The target is a bacterial DUF5615 domain-containing protein.

Target sequence: MKFKLDENLGRRAAAVLVEAGFDVATVSDQRLESAPDRAVIDHCVREERCLVTIDAEFGNPLRFPPQRYRGLVLLRLPARVTSELILDTVRTFRDALLSRERPPGGSISLPGPDRRLWVVQPGRVRLYQGGGSDDE

Starting minibinder sequence: NLNLTKDEVMAEFKNIKADIYARYRREGGTEAEYTDEVLASYKSLIEQVKGNHTEGELDELEQMMVNFLLDSGDPLMEDEYSLN

This is the structural model for those sequences.
């Protein structure tokens, strides 16, 4: 699965996903640091990348309907953010991703964040239960 | 309603959501149906107050409503993975 990480997450956070074998791009590597939210998300769609961000604006399902995107992952952090808290949260996301690829005795993997909104906090991933399909 | 502050709009939204949740629990339905009704109410409430607010005030109000929904522990959000 391919990801685009917000630059606010730092290189150590990106390394967590790269070392787990995922394809990772960052906003700074693509010179998007100053880009509007719409431009960042449009790049994610064109590149078929899941967006990983701390920006809660992307958690608005009326502004960013999850079914239109290749995954929206919001890291929901407490007010006093540290680099270790960011890393723990990204490790939680990594572990959740890997647990989906390996169902015991299963015939298929469990759904990942594709076309969904995942809300990630240390030790926990929650799925937004929004709506039936409005695809046309 | 012309005179609702952002805090009053939030209080009204919370009451509407609580009423939808009570009906969902009493009558059943899917989590997606509940969530869609909550979002429809959010959209309707924003539409009702937008004539009395600037774009900046509406953006702030939307963020307050989104933060409330993201922090909700009801059917809007379901555990997907837990370390503990």
């Amino acid at each position: 699965m391919k990801f685009k990480l917000d630059e606010n997450l730092g290189r150590r956070a990106a390394a967590v996903l790269v070392e787990a074998g995922f394809d990772v791009a960052t906003v700074s590597d693509q010179r998007l640091e100053s880009a509007p939210d719409r431009a960042v998300i449009d790049h994610c769609v064109r590149e078929e990348r899941c967006l990983v961000t701390i920006d809660a604006e992307f958690g608005n399902p009326l502004r960013f309907p999850p079914q239109r995107y290749r995954g929206l992952v919001l890291l929901r952090l407490p007010a006093r953010v540290t680099s270790e808290l960011i890393l723990d949260t990204v490790r939680t996301f990594r572990d959740a991703l890997l647990s989906r690829e390996r169902p015991p005795g299963g015939s298929i993997s469990l759904p990942g964040p594709d076309r969904r909104l995942w809300v990630v906090q240390p030790g926990r991933v929650r799925l937004y239960q929004g709506g039936g399909s409005d695809d046309e | 309603n012309l005179n609702l502050t952002k805090d009053e709009v939030m209080a009204e939204f919370k009451n509407i959501k609580a009423d939808i949740y009570a009906r969902y629990r009493r009558e059943g339905g899917t989590e997606a149906e509940y969530t869609d009704e909550v979002l429809a109410s959010y959209k309707s409430l924003i539409e009702q107050v937008k004539g009395n607010h600037t774009e900046g005030e509406l953006d702030e109000l939307e963020q307050m409503m989104v933060n409330f929904l993201l922090d909700s522990g009801d059917p809007l959000m379901e555990d997907e993975y837990s370390l503990n």

Every structure here is a computed model of target and binder, and every binding outcome is a prediction from those models, not a measurement.

The first variant changes the binder's L to F at position 70 and E to R at position 78, and predicted affinity falls. In helix 3, F70 stays against the target's R76 but trades L74 for G59. On the binder's strand, R78 keeps the backbone pairing with target L127 but loses the glutamate's hydrogen bond to target Q129. Either substitution could be responsible, and the starting design remains the running best.

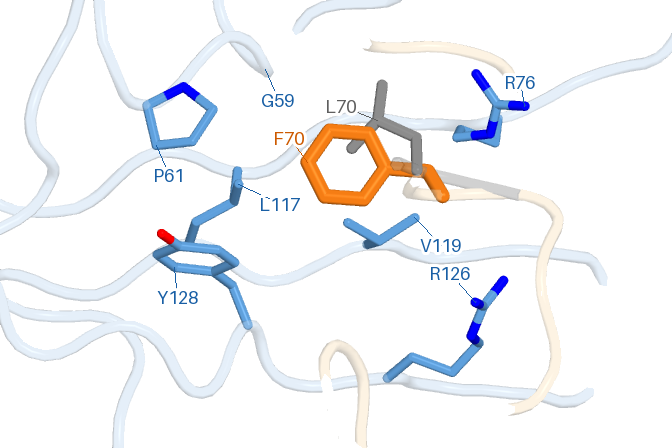
L to F at position 70, with the old side chain in gray, the new one in orange, and target residues including G59, R76 and R126 in blue. These views use one predicted model apiece and draw its polar contacts as dashes; the text counts only contacts that most of the models share.

Changing M to L at position 77 leaves predicted affinity about the same. This binder loop residue lies against the target's V119, R126, L127 and Y128, and leucine reaches all but L127. One hydrophobic side chain appears to stand in for the other, and M77 stays.

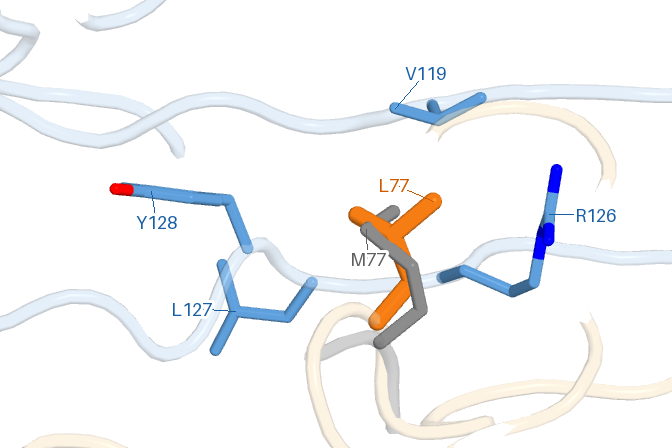
M to L at position 77, beside target V119, R126, L127 and Y128.

Next, E to D at position 62 is predicted to strengthen binding. The glutamate in helix 3 hydrogen-bonds to target N60, which the shorter aspartate hardly reaches. Elsewhere, binder L39 and K43 gain contact with target L62, and binder L70 with target V119, while some polar links disappear. The shorter side chain may let these nonpolar surfaces settle together. D62 joins the running best.

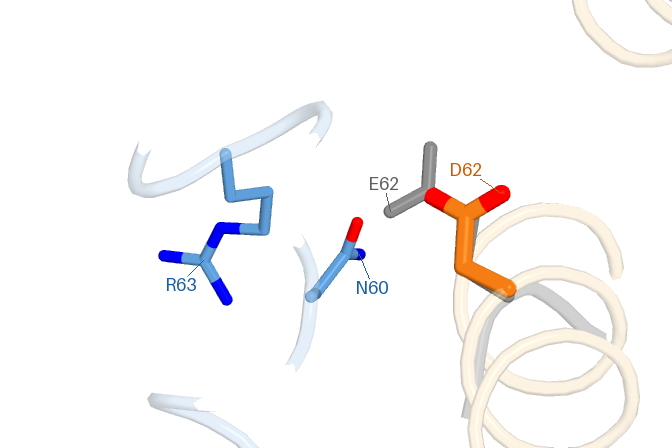
E to D at position 62, near target N60 and R63.

The same shortening on the strand, E to D at position 78, makes little difference in silico. Glutamate pairs its backbone with target L127 and rests against Q129, whereas aspartate only grazes both. Those contacts seem to contribute little in this pose, and the substitution is not kept.

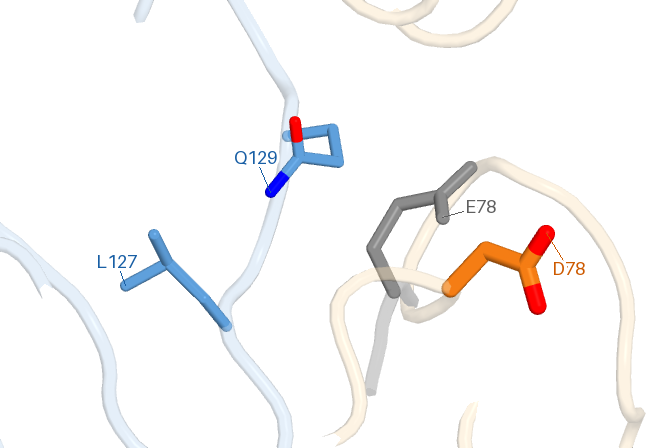
E to D at position 78, with target L127 and Q129.

With D to N at position 36, predicted affinity holds steady. Both versions of this helix 2 residue hydrogen-bond to the backbone of target G131, which suggests that the bond does not need a negative charge. The running best keeps D36.

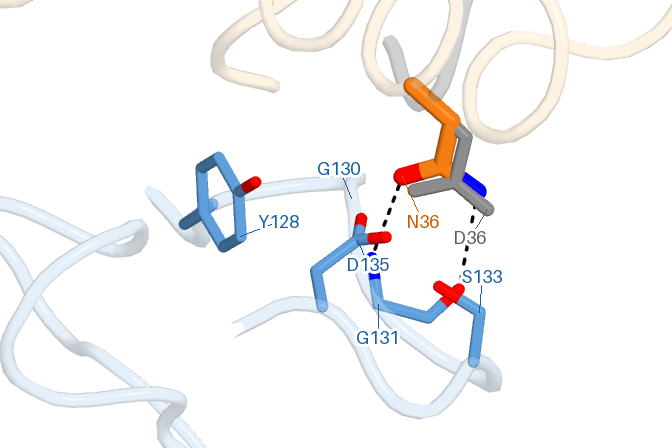
D to N at position 36, near target G130, G131 and S133.

Substituting L to A at position 39 is predicted to weaken binding sharply. From helix 2, leucine spans the target's P61, L62 and Y128, but alanine reaches only L62. The pose shifts, binder T35 loses target Y128 and Q129, and binder D59 ends up near the like-charged target E57. A large side chain here probably holds the helix in place, and L39 is retained.

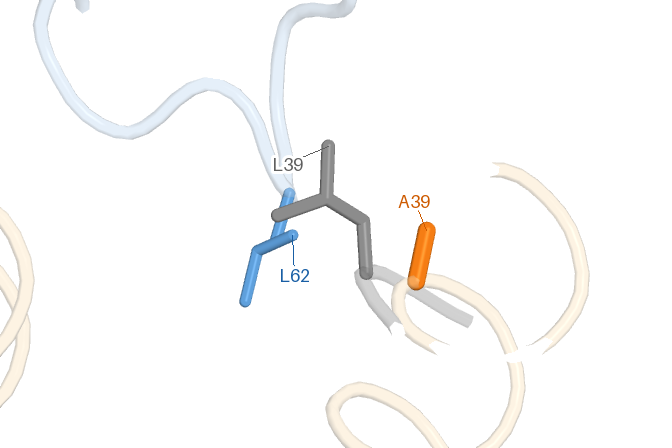
L to A at position 39 beside target L62, with the old binder overlaid on the new pose.

A variant combining T to V at position 35 with D to K at position 79 outperforms the running best in silico. In helix 2, threonine touches target Y128, Q129 and G130, while the nonpolar valine lies along Q129, G130 and G131. On the strand, position 79 gives up a salt bridge to target R124 and takes over the backbone pairing with target L127, previously made by binder E78.

The pose has shifted, and binder E78 now faces the target's R126 and Y128. This new strand alignment may underlie the gain, though neither substitution can be credited alone. Both are carried forward.

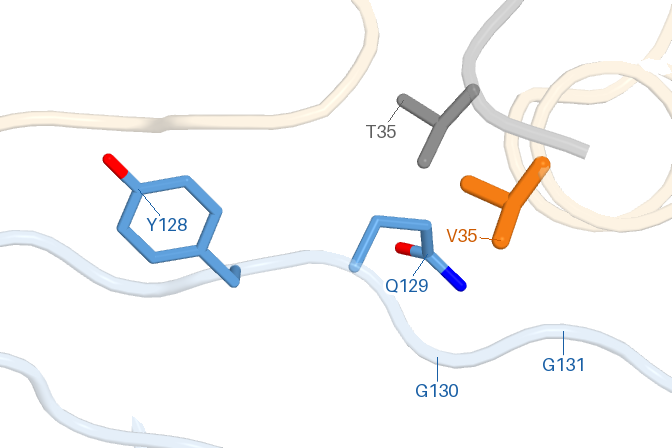
T to V at position 35, alongside target Y128, Q129, G130 and G131.

Going from K to M at position 79 is predicted to destabilize the complex substantially. Methionine preserves the backbone bond to target L127 and adds contact with P111 and L127, while binder E31 loses touch with target Q129. These contacts do not explain so large a drop. K79 stays.

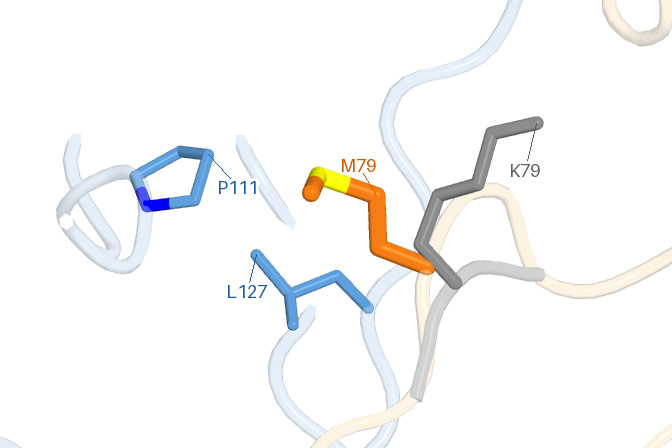
K to M at position 79, next to target P111 and L127.

After E to K at position 78, predicted affinity falls steeply. Glutamate forms a salt bridge with target R126 and a hydrogen bond with Y128, and lysine loses both. Its backbone pairs with target L127 instead, as in the earlier strand alignment. A positive charge is plausibly unwelcome beside the target's arginine, and the variant is set aside.

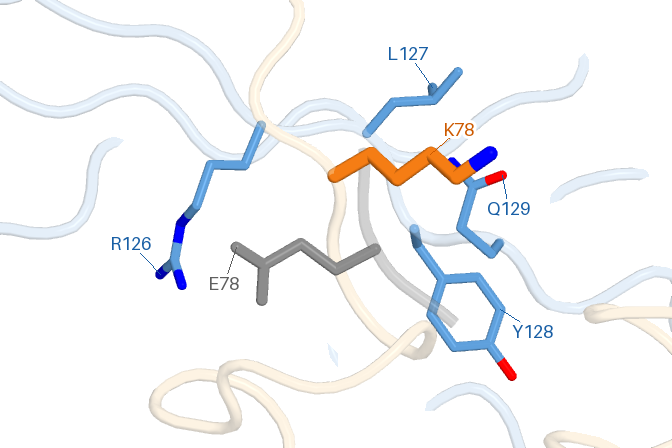
E to K at position 78, with target R126, L127, Y128 and Q129.

Another substitution there, E to Y at position 78, is predicted to boost binding greatly. Tyrosine also gives up the salt bridge, but it spreads across the target's V119, R126, L127 and Y128. An aromatic ring can cover nonpolar surface and lie against an arginine, which probably more than repays the lost charge pair. In helix 2, binder A32 also gains a backbone hydrogen bond with target Q129, and binder V35 meets target Y128. This variant becomes the running best.

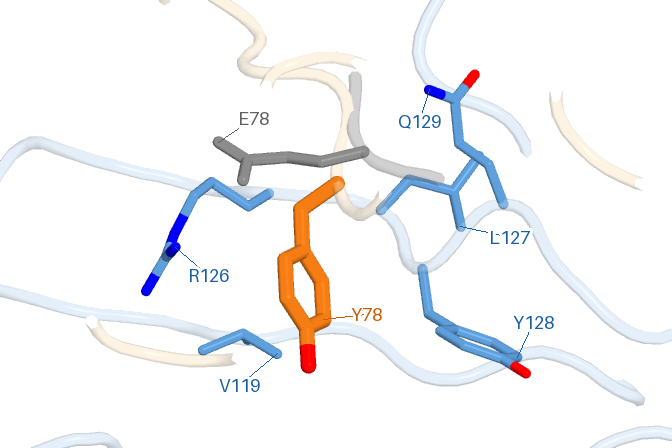
E to Y at position 78, among target V119, R126, L127 and Y128.

Changing K to Y at position 43 has no clear effect on predicted binding. The lysine in helix 2 leans on target L62, while tyrosine only brushes it. The ring apparently finds little to cover here, and K43 remains.

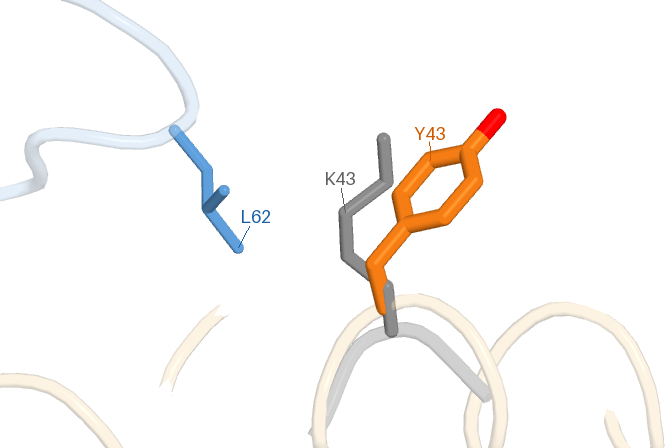
K to Y at position 43, near target L62.

Near the binder's C terminus, L to P at position 83 performs on a par with the running best in silico. Leucine sits against T92, D95 and A96 on a target helix, and proline leaves them for a faint contact with target G123. The tail's contact with that helix therefore looks dispensable. Proline is not adopted.

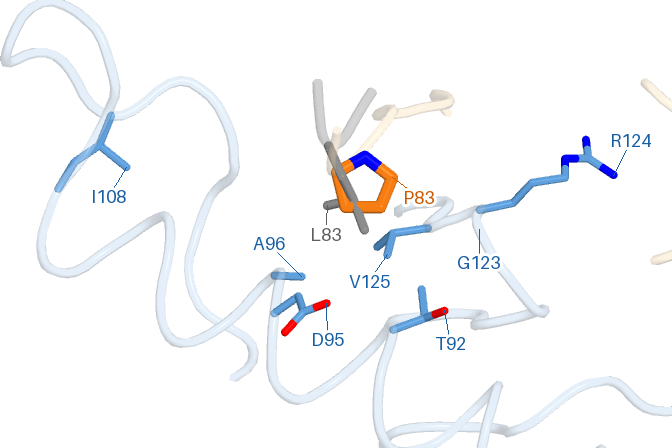
L to P at position 83, with target T92, D95, A96 and G123.

Back in helix 2, L to Y at position 39 leaves the predicted stability of the complex essentially unchanged. Tyrosine covers the same target residues as leucine: P61, L62 and Y128. Taken with the alanine result, this suggests that the site needs enough bulk to span the patch, whether aliphatic or aromatic. The running best keeps leucine.

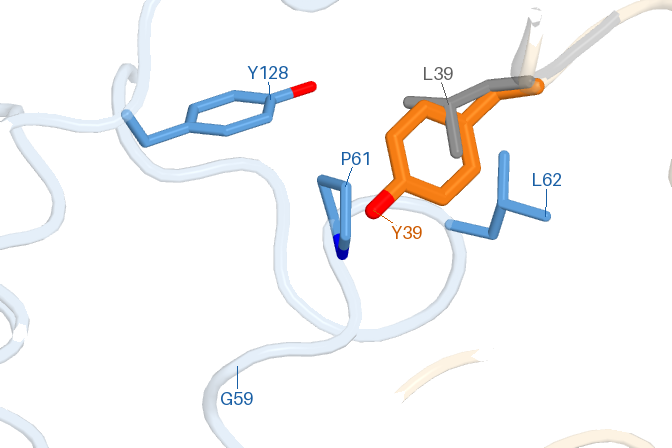
L to Y at position 39, beside target P61, L62 and Y128.

The next variant pairs V to N at position 66 with E to Q at position 80, and predicted affinity hardly moves. In helix 3, N66 maintains valine's contact with target N60 and adds a hydrogen bond to the backbone of target A56. On the strand, Q80 replaces the salt bridge to target R124 with a hydrogen bond and still touches R126. The substitutions may each be neutral or may offset one another, and neither is kept.

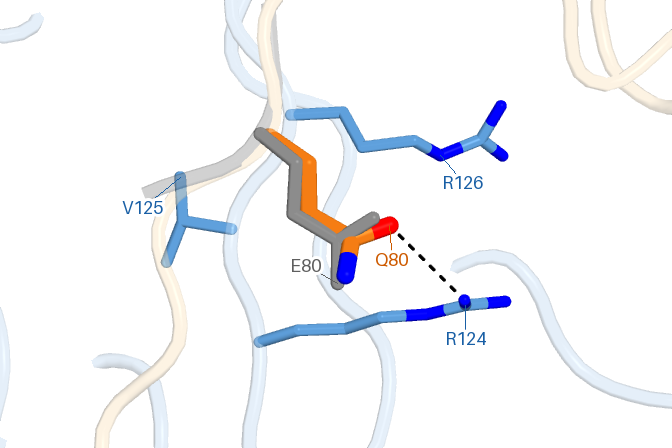
E to Q at position 80, alongside target R124, V125 and R126.

A change of Y to S at position 78 is predicted to diminish binding. Serine hydrogen-bonds to target R126 and still touches Y128, but no longer reaches V119 or L127. Binder A32 also loses its backbone bond with target Q129. A small polar group seems a poor replacement for the ring's broad coverage, so Y78 stays.

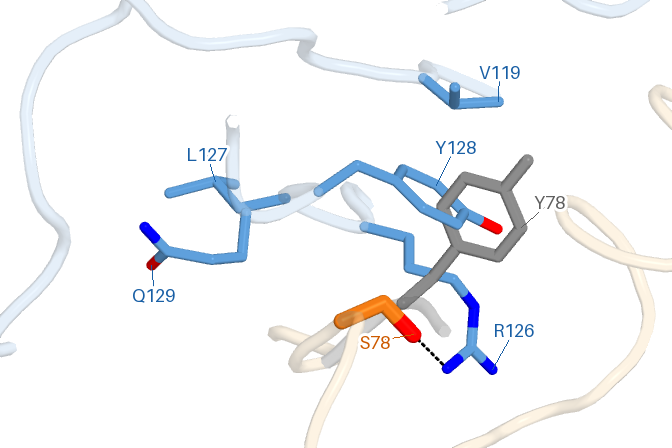
Y to S at position 78, with target V119, R126, L127 and Y128.

Tried again on the current running best, M to L at position 77 is once more neutral in silico. This loop residue now meets the target through a backbone hydrogen bond with Q129, which forms with either side chain. That likely explains the tolerance, and methionine is retained.

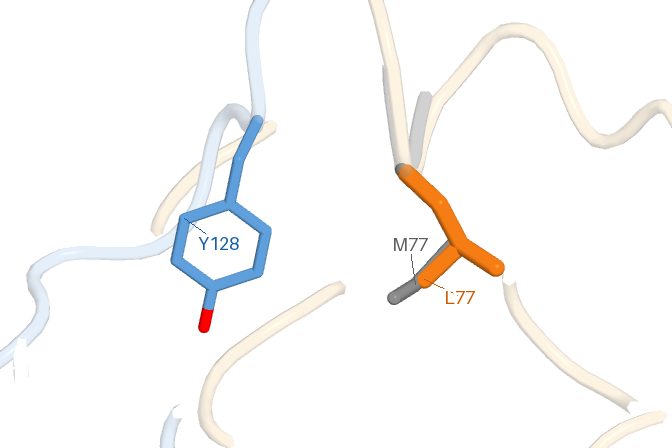
M to L at position 77, near target Y128.

With Y to W at position 78, predicted affinity stays level. Tryptophan covers the same target residues as tyrosine and extends to L117, while binder V35 loses contact with target Q129. Either ring seems to fill the site adequately, and the running best is unchanged.

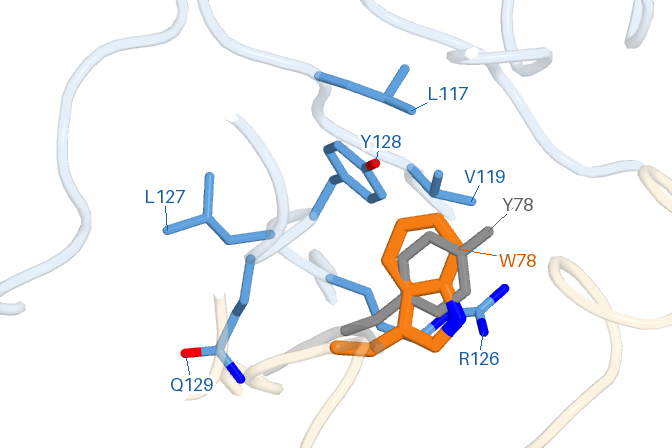
Y to W at position 78, among target L117, V119, R126 and Y128.

The best design overall carries T to V at position 35, E to D at position 62, E to Y at position 78 and D to K at position 79. It far outperforms the starting design in silico, and its interface is modeled with confidence.

Final sequence: NLNLTKDEVMAEFKNIKADIYARYRREGGTEAEYVDEVLASYKSLIEQVKGNHTEGELDELDQMMVNFLLDSGDPLMYKEYSLN

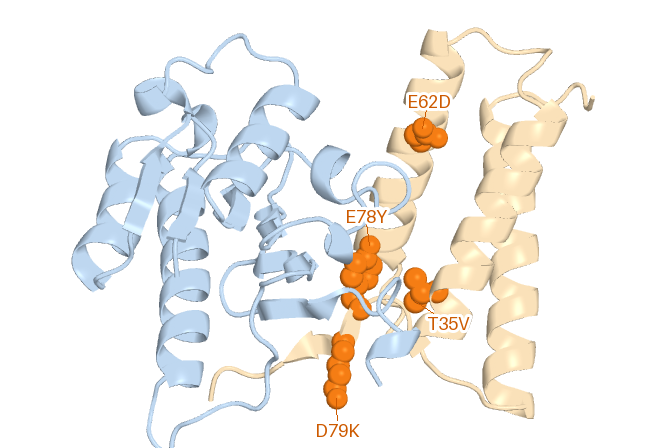
The whole final complex, with the target in pale blue, the binder in pale orange, and side chains that differ from the start as orange spheres.

For this target, the predictions favor a binder that pairs a strand with the backbone of target V125 and L127 and covers the nearby surface with large side chains. Binder position 78 does best with an aromatic ring, Y or W, over target V119, R126, L127 and Y128. Binder position 39 needs bulk, L or Y, against target P61, L62 and Y128. The models also prefer the shorter D to E at position 62, and favor K79 together with V35. Binder N67, L70 and D71 surround target R76 in the final model, though no variant tests them individually.

The substitutions to avoid are alanine at position 39, lysine or serine at position 78, and methionine at position 79, along with the combination of F70 and R78. Binder positions 36, 43, 77 and 83 tolerate the replacements tried. Added contacts alone do not reliably raise predicted affinity, so the clearest priority is to keep the target's patches beneath binder positions 39 and 78 well covered.